Interviewer: The target is an FeS cluster biogenesis domain-containing protein from Paenibacillus: MKINVEPAVAQWYIDEMGLKHGDQLHIFVRLGGCGSVQPGMSLGITKEPSEAPRLKQVSEGIEFYMLEDQLWYLENKSLSLQFNEKEEGVGFYVS

The starting nanobody, numbered sequentially along the chain, is: QVQLVESGGGLVQTGGSLRLSCAASGRTLEGMRIGWFRQAPGKEREFVSSISWNTGRIFYANSVKGRFTISRDNAKNTVYLQMNSLKAEDTAVYYCAAQDGVYGFVRRPEDYDYWGQGTQVTVSS

Co-folded model of the target and the binder:
């Protein structure tokens, strides 16, 4: 179980959020939304520092993480963040 | 939770201008992308423009580029859409929407979490 972040995704969030090297992005489970792995739930992302136990991946100097207490959402699968150039945004995929 | 209220719609002649406002309350727009969408009768809701609150990064639909300008006022927690050179095909209900955390697609209405009730824009010849 791991988080995979394409370099293009990290660059997108750097540009979109004005991130600096060493910043942390918190990937969290939220209620509602479309395209979720679990019915009625989906993933959000926000700039939020943390030192809590977490699953993490650094891409382009940015740490992408999910807190250990939310990893149940992944059902022992991996999370991939992929950039879609045509639709201009980031897709979240669990597989 | 954020509430979005649109204003500034109305009736205008072809070639005219309107400025729409989207005032946010409940929380700041920090970390959000704010977009304008529109829906004409019998059509799907269509992307118009968006702005990233933190960085000011802007996107436009091809159909409005050069005619519409999106902007923000951080102090007033408000987003604006200046619409110039209006055409009959710009007639629609215009919705303000917010995407909490920049996690989804810019152009997909389904990826926006909060919506206003809409303001009518009618362009007559």
């Amino acid at each position: 179980m791991k988080i995979n972040v394409e370099p293009a995704v990290a660059q997108w969030y750097i540009d979109e959020m004005g991130l600096k090297h060493g910043d942390q992005l918190h990937i969290f489970v939220r209620l509602g939304g479309c395209g979720s792995v679990q019915p009625g739930m989906s993933l959000g992302i926000t700039k939020e520092p943390s030192e809590a136990p977490r699953l993490k991946q650094v891409s382009e100097g940015i740490e992408f993480y999910m807190l250990e207490d939310q990893l149940w959402y992944l059902e022992n699968k991996s999370l991939s963040l992929q950039f879609n150039e045509k639709e201009e945004g980031v897709g979240f995929y669990v597989s | 939770q954020v509430q979005l209220v649109e204003s500034g719609g109305g009736l205008v002649q072809t070639g005219g201008s309107l400025r729409l406002s989207c005032a946010a309350s409940g929380r700041t727009l920090e970390g959000m992308r704010i977009g304008w969408f529109r829906q004409a009768p019998g059509k799907e809701r269509e992307f118009v423009s968006s702005i990233s609150w933190n960085t000011g990064r802007i996107f436009y639909a091809n159909s409005v580029k050069g005619r519409f300008t999106i902007s923000r006022d951080n102090a007033k927690n408000t987003v604006y859409l200046q619409m110039n050179s209006l055409k009959a095909e710009d007639t629609a209900v215009y919705y303000c929407a917010a995407q909490d955390g920049v996690y989804g697609f810019v152009r997909r209405p389904e990826d926006y979490d909060y919506w206003g009730q809409g303001t009518q824009v009618t362009v007559s010849s």

Designer: All structures and binding outcomes here are computational predictions, and none has been measured.

Interviewer: The first mutant is Y103H, in the binder's CDR3. Tyr103 hydrogen-bonds to the target's Arg30 and packs against it, Gly44, Ile45 and Phe92. What happens?

Designer: Computed binding hardly moves, so the starting design stays. Histidine gives up the hydrogen bond and Phe92 but keeps the other packing, while the binder gains contacts with the target's Glu87 and Cys34. The tyrosine hydroxyl seems dispensable.

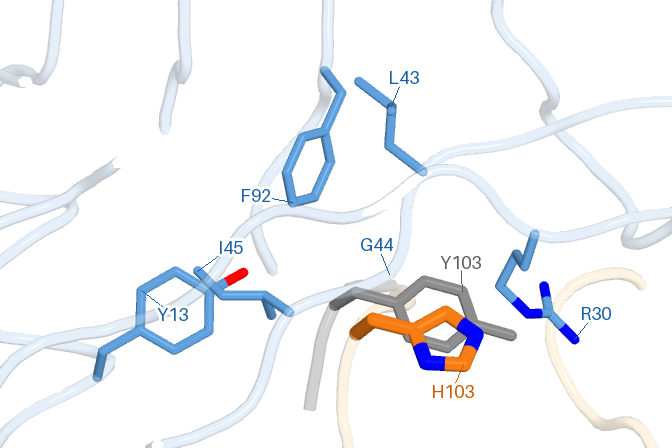
Y103H near the target's Arg30, Gly44, Ile45 and Phe92, with the old side chain gray, the new one orange and target residues blue. Each close-up shows one of several predicted models, with close polar atoms joined by dashes; the discussion ignores those that don't recur across predictions.

Interviewer: What about V106W, also in CDR3? Valine rests against the target's Trp12 and Glu88, and forms a backbone hydrogen bond with Glu88.

Designer: That is predicted to diminish binding. No reliable bound arrangement emerges, so I can only infer that tryptophan is too bulky where the two backbones meet.

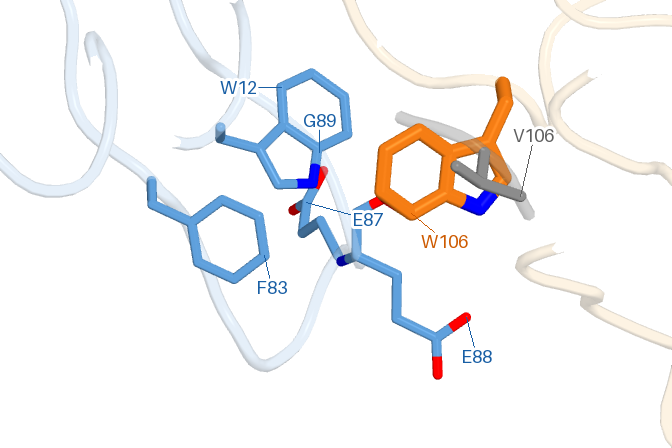
V106W with the target's Trp12, Glu87 and Glu88.

Interviewer: Next door is F105I. Phe105 lies across the target's Asn84, Glu87, Gly89 and Val90.

Designer: Computed binding goes down, and the binder's placement becomes uncertain. Isoleucine is hydrophobic too, but probably cannot cover this stretch as a flat ring does.

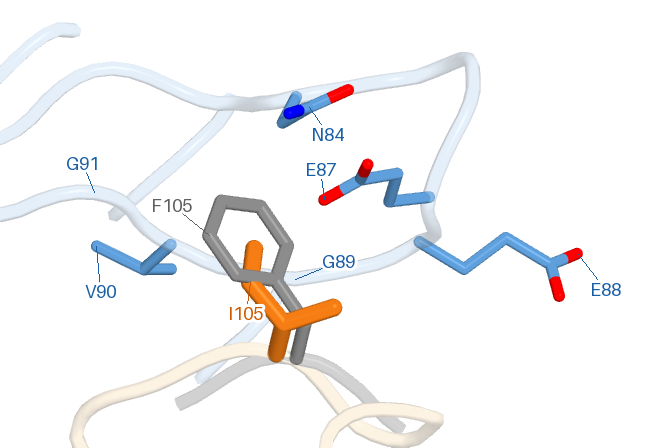
F105I with the target's Asn84, Glu87, Gly89 and Val90.

Interviewer: G101Q adds a side chain in CDR3, where glycine only grazes the target's Ile45. How does it fare?

Designer: Predicted binding is much the same, and the replacement is not kept. Glutamine merely brushes the target's Glu16 and Met17. Elsewhere, the binder gains contacts with Ile45 and Glu87 but loses some with Met17 and Arg30, perhaps an even trade.

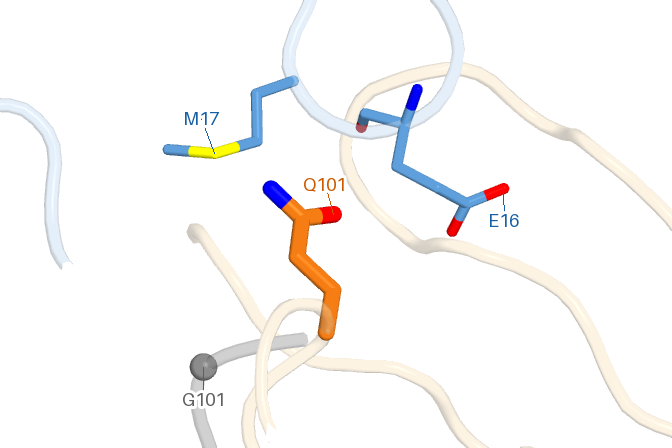
G101Q near the target's Glu16 and Met17, with the old binder laid onto the new pose.

Interviewer: In CDR2, Ser52 has only a glancing contact with Glu16 on the target's helix. What does S52R do?

Designer: It is predicted to boost binding greatly, and becomes the best design so far. Arginine forms a salt bridge with Glu16, likely because it has the reach and positive charge that serine lacks. The binder's Arg57 also gains a salt bridge to the target's Asp15, and its Val102 and Arg107 add contacts, though its Tyr103 loses the hydrogen bond to Arg30.

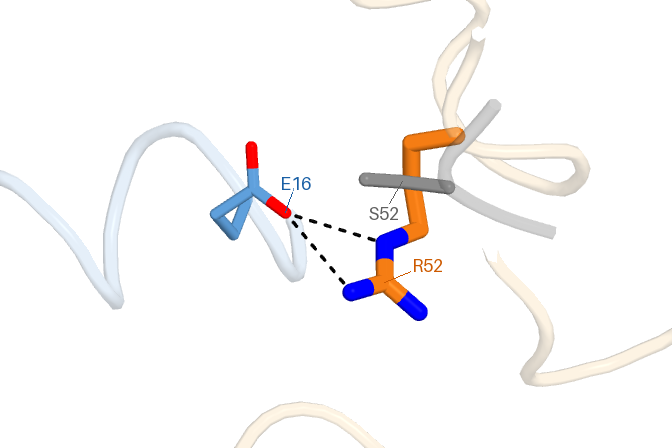
S52R with the target's Glu16.

Interviewer: Building on that, consider R57K in CDR2. Arg57 packs on the target's Trp12, Asp15 and Glu16, with salt bridges to both acids.

Designer: Computed binding falls, so arginine stays. Lysine holds on to Asp15 alone. Charge is apparently not enough: arginine's broad, flat tip can span neighboring acids while lying against tryptophan.

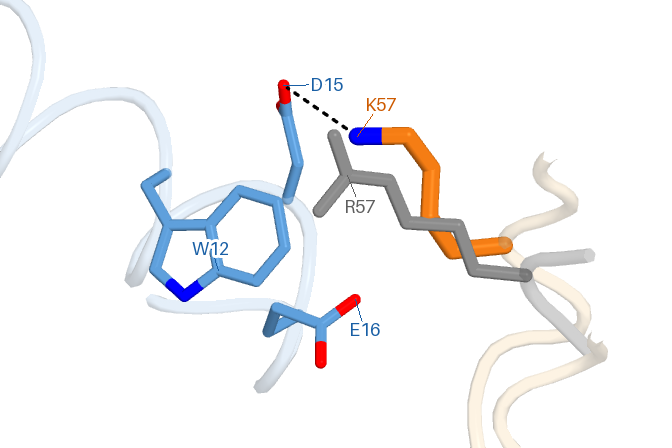
R57K with the target's Trp12, Asp15 and Glu16.

Interviewer: And D111M? The binder's Asp111, in CDR3, makes no lasting contact with the target.

Designer: Computed binding goes down sharply. Methionine makes no lasting contact either, yet the binder's Arg52 and Arg57 lose their salt bridges to Glu16 and Asp15 respectively, and backbone pairing with the target shifts. Local contacts don't explain this; aspartate may help hold CDR3 in shape.

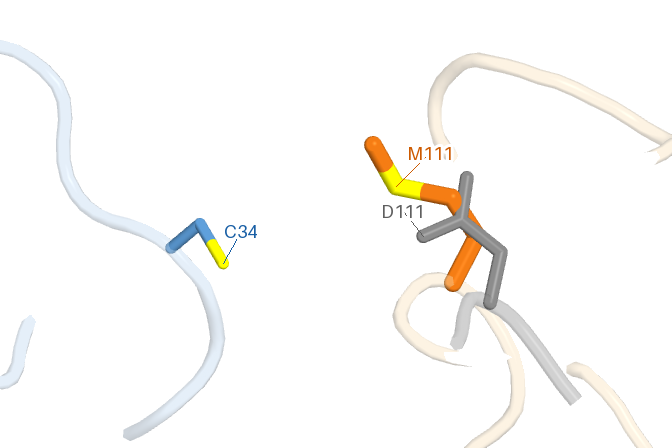
D111M with the target's Cys34.

Interviewer: F105L returns to the binder's ring lying over the target's Asn84, Glu87, Gly89 and Val90.

Designer: This replacement is predicted to diminish binding. Leucine keeps most of those contacts but misses Val90. As with isoleucine, an aliphatic side chain seems a poor substitute for the ring's broad face.

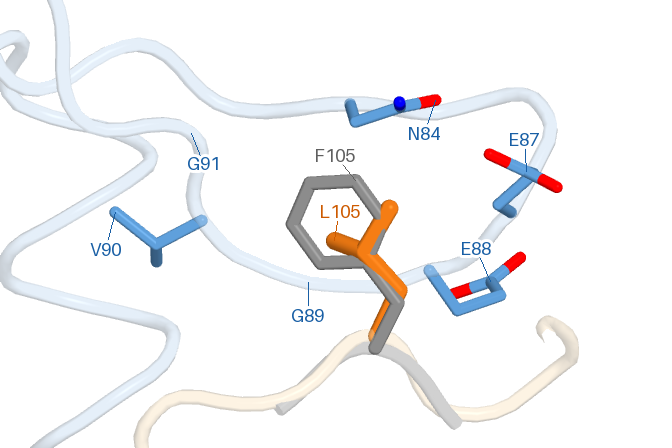
F105L with the target's Asn84, Glu87, Gly89 and Val90.

Interviewer: R57G removes the binder side chain that engages the target's Trp12, Asp15 and Glu16. What follows?

Designer: A large drop in computed binding. Glycine has no steady hold on the target. Together with the milder loss for lysine, this suggests that both arginine's charge and its shape contribute.

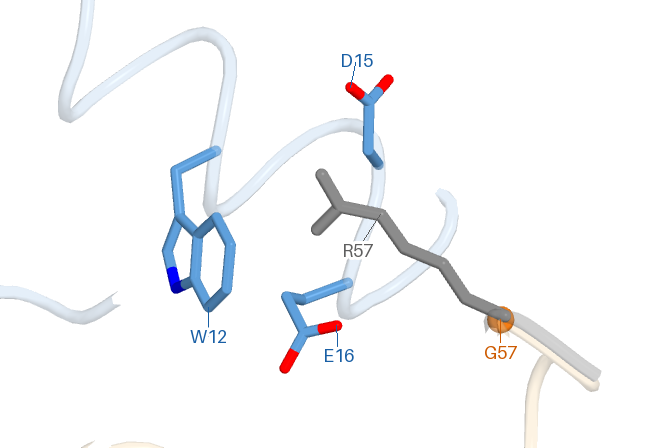
R57G with the target's Trp12, Asp15 and Glu16.

Interviewer: How about F105V, at the binder's contact with the target's Asn84, Glu87, Gly89 and Val90?

Designer: It is predicted to diminish binding severely, and the complex cannot be modelled with confidence. Valine is the smallest side chain tried here and fares worst, which fits a need to cover a wide surface.

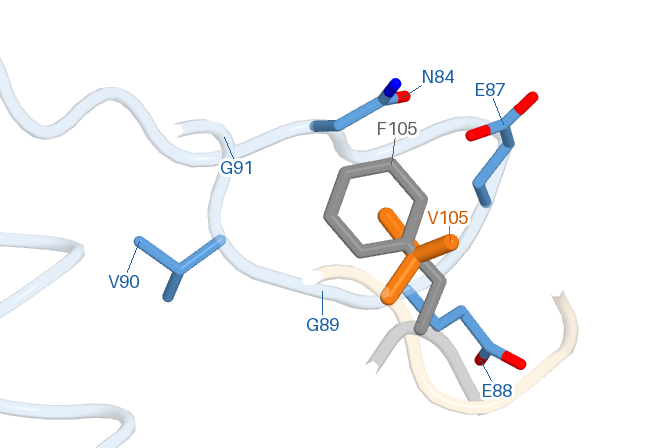
F105V with the target's Asn84, Glu87, Gly89 and Val90.

Interviewer: Over in CDR1, the binder's Arg33 makes a salt bridge with the target's Glu16. What does R33I give?

Designer: Computed binding plunges, with no dependable bound structure to inspect. Isoleucine cannot pair with an acid, so Arg33 probably serves as an anchor, even with other arginines around Glu16.

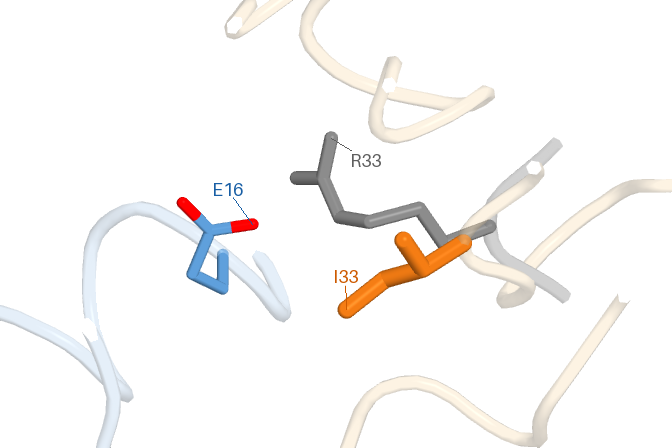
R33I with the target's Glu16.

Interviewer: F59Y adds a hydroxyl to a CDR2 ring that sits against the target's Trp12 and Glu88.

Designer: Computed binding goes down. Tyrosine hydrogen-bonds to Trp12 and Glu16, but its packing on Trp12 disappears, as does that of the binder's Arg57 and Val106. The new bonds seem not to repay the lost packing.

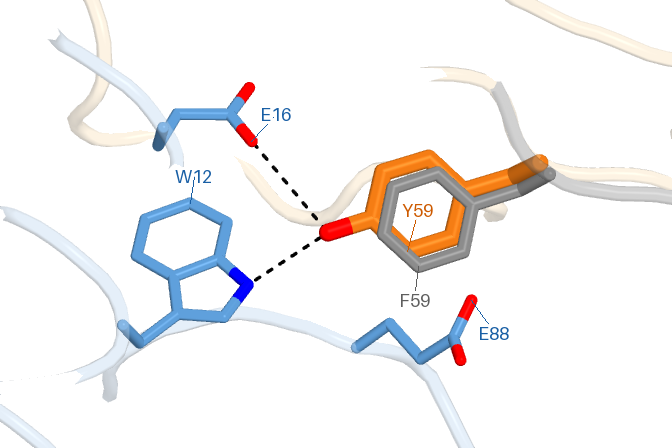
F59Y with the target's Trp12, Glu16 and Glu88.

Interviewer: What of T55K? This CDR2 threonine hydrogen-bonds to the backbone of the target's Glu16 and touches Met17.

Designer: Lysine is predicted to diminish binding. It only skims Asp15 and Glu16, forming no salt bridge, and threonine's contacts vanish. Positive charge near this helix presumably helps only when it is well placed.

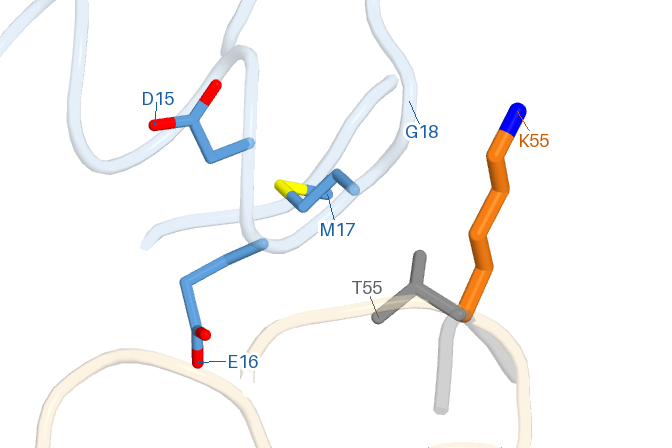
T55K with the target's Asp15, Glu16 and Met17.

Interviewer: Now Y103M. In the best design so far, the binder's Tyr103 packs on the target's Arg30 and Gly44.

Designer: Computed binding goes up, making S52R/Y103M the best design so far. Methionine leaves Arg30 and settles against Gly44, Ile45 and Phe92, while the binder's Val102 lets go of Ile45. A flexible, nonpolar chain may fit these hydrophobic strand residues more readily than tyrosine.

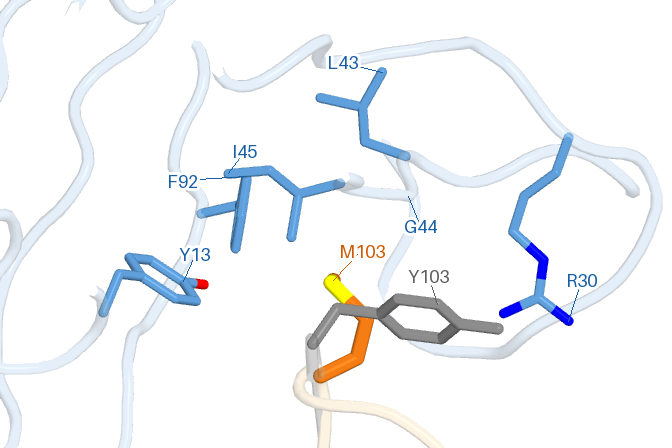
Y103M with the target's Arg30, Gly44, Ile45 and Phe92.

Interviewer: From there, V106Y. The binder's Val106 packs on the target's Trp12 and Glu88, and pairs its backbone with Glu87 and Glu88.

Designer: That is predicted to diminish binding greatly. Tyrosine still touches Trp12 and Glu88, and hydrogen-bonds to the latter's backbone, but valine's backbone pairing is gone. The binder also loses the salt bridges from Arg52 to Glu16 and Arg57 to Asp15, plus Phe59's packing on Trp12. Like tryptophan, this large ring probably crowds the site.

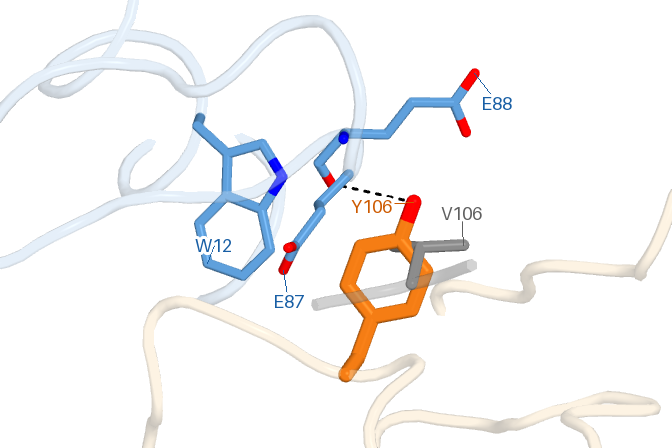
V106Y with the target's Trp12, Glu87 and Glu88.

Interviewer: F59H changes the binder's ring beside the target's Trp12 and Glu88. What is the result?

Designer: Predicted binding holds about level, and phenylalanine stays. Histidine packs on the same residues. Given the tyrosine result, what seems to matter is a ring compact enough to preserve packing on Trp12.

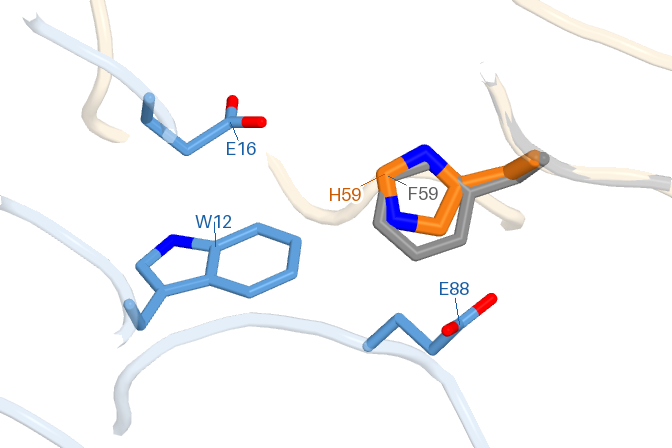
F59H with the target's Trp12, Glu16 and Glu88.

Interviewer: And M103H, where the binder's methionine touches the target's Gly44, Ile45 and Phe92?

Designer: There is no clear change in computed binding, so methionine remains. Histidine packs on Arg30 and Gly44 instead. Since it also roughly matched tyrosine earlier, this position looks tolerant, and hydrophobic contact alone cannot explain methionine's gain.

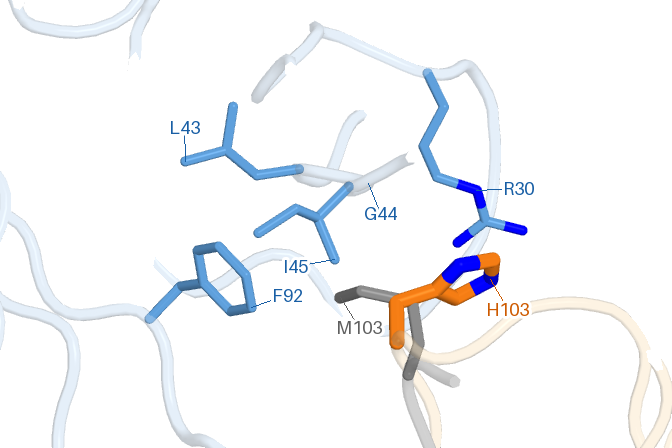
M103H with the target's Arg30, Gly44, Ile45 and Phe92.

Interviewer: V102Y enlarges a CDR3 residue that rests on the target's Tyr13 and Met17.

Designer: It is predicted to boost binding, and is carried into the best design so far. Residue 102 now hydrogen-bonds through its backbone to Tyr13 and packs on Glu16 and Met17, while the binder's Met103 also reaches the target's Leu43. The ring likely covers more of the helix and may help seat its neighbor.

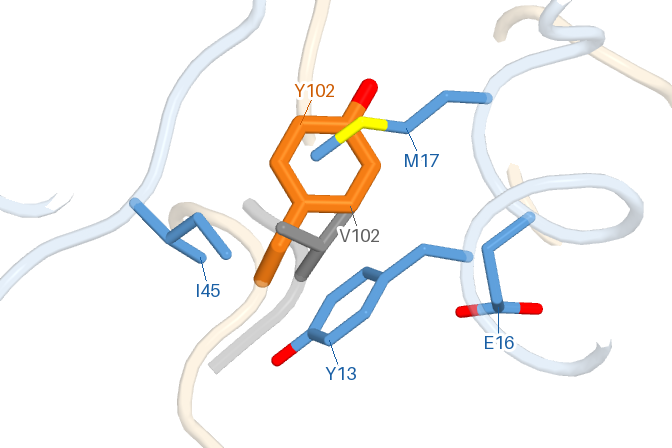
V102Y with the target's Tyr13, Glu16 and Met17.

Interviewer: E30D shortens an acid in the binder's CDR1 that has no regular contact with the target.

Designer: Computed binding is essentially unchanged, and glutamate stays. Aspartate also remains clear of the target, as might be expected for a conservative replacement outside the interface.

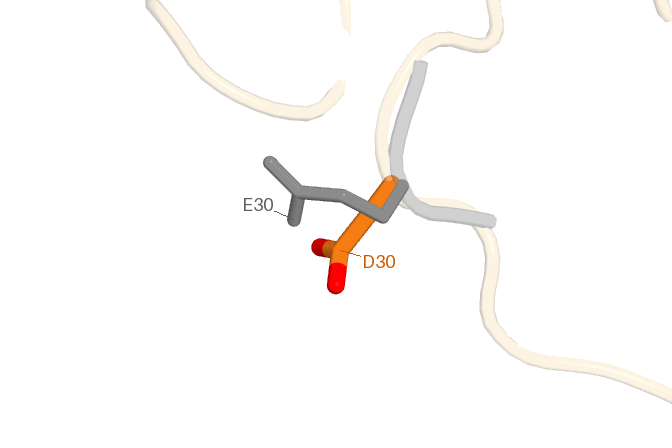
E30D, with no target residue close enough to be drawn.

Interviewer: Which design comes out best overall?

Designer: S52R/V102Y/Y103M, with a confidently modelled interface and predicted binding far above the start. Its sequence is: QVQLVESGGGLVQTGGSLRLSCAASGRTLEGMRIGWFRQAPGKEREFVSSIRWNTGRIFYANSVKGRFTISRDNAKNTVYLQMNSLKAEDTAVYYCAAQDGYMGFVRRPEDYDYWGQGTQVTVSS

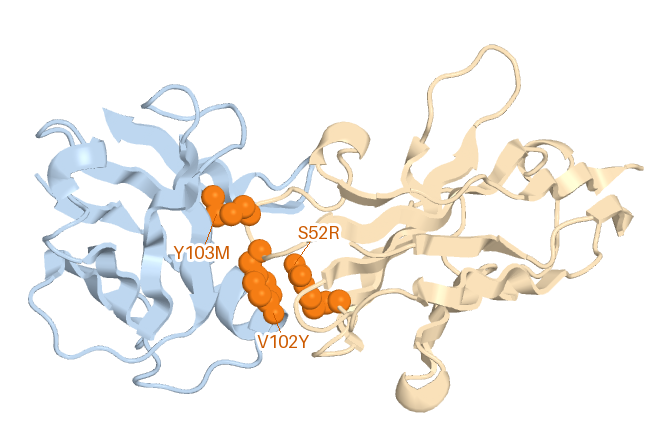
The whole final complex, with the target pale blue, the binder pale orange and the side chains that differ from the start as orange spheres.

Interviewer: So what does this target want from a binder?

Designer: The predictions favor arginines at binder positions 33, 52 and 57, gathered around Glu16 of the target's helix, with Arg57 also reaching Asp15 and Trp12. Along that helix, they favor a small threonine at 55, a compact ring such as phenylalanine or histidine at 59, and tyrosine at 102.

On the target's strands and adjoining loop, they favor methionine at 103, though histidine does about as well, a broad phenylalanine at 105, and a small valine at 106 that lets the backbones pair. The binder's Arg107 and Arg108 form salt bridges with the target's Glu88 and Glu87, but no mutant tests them.

The predictions argue against removing the arginines at 33 or 57, lysine at 55 or 57, tyrosine at 59, aliphatic replacements at 105 and large rings at 106. They also favor keeping the binder's Asp111, which seems to matter without making steady contact with the target.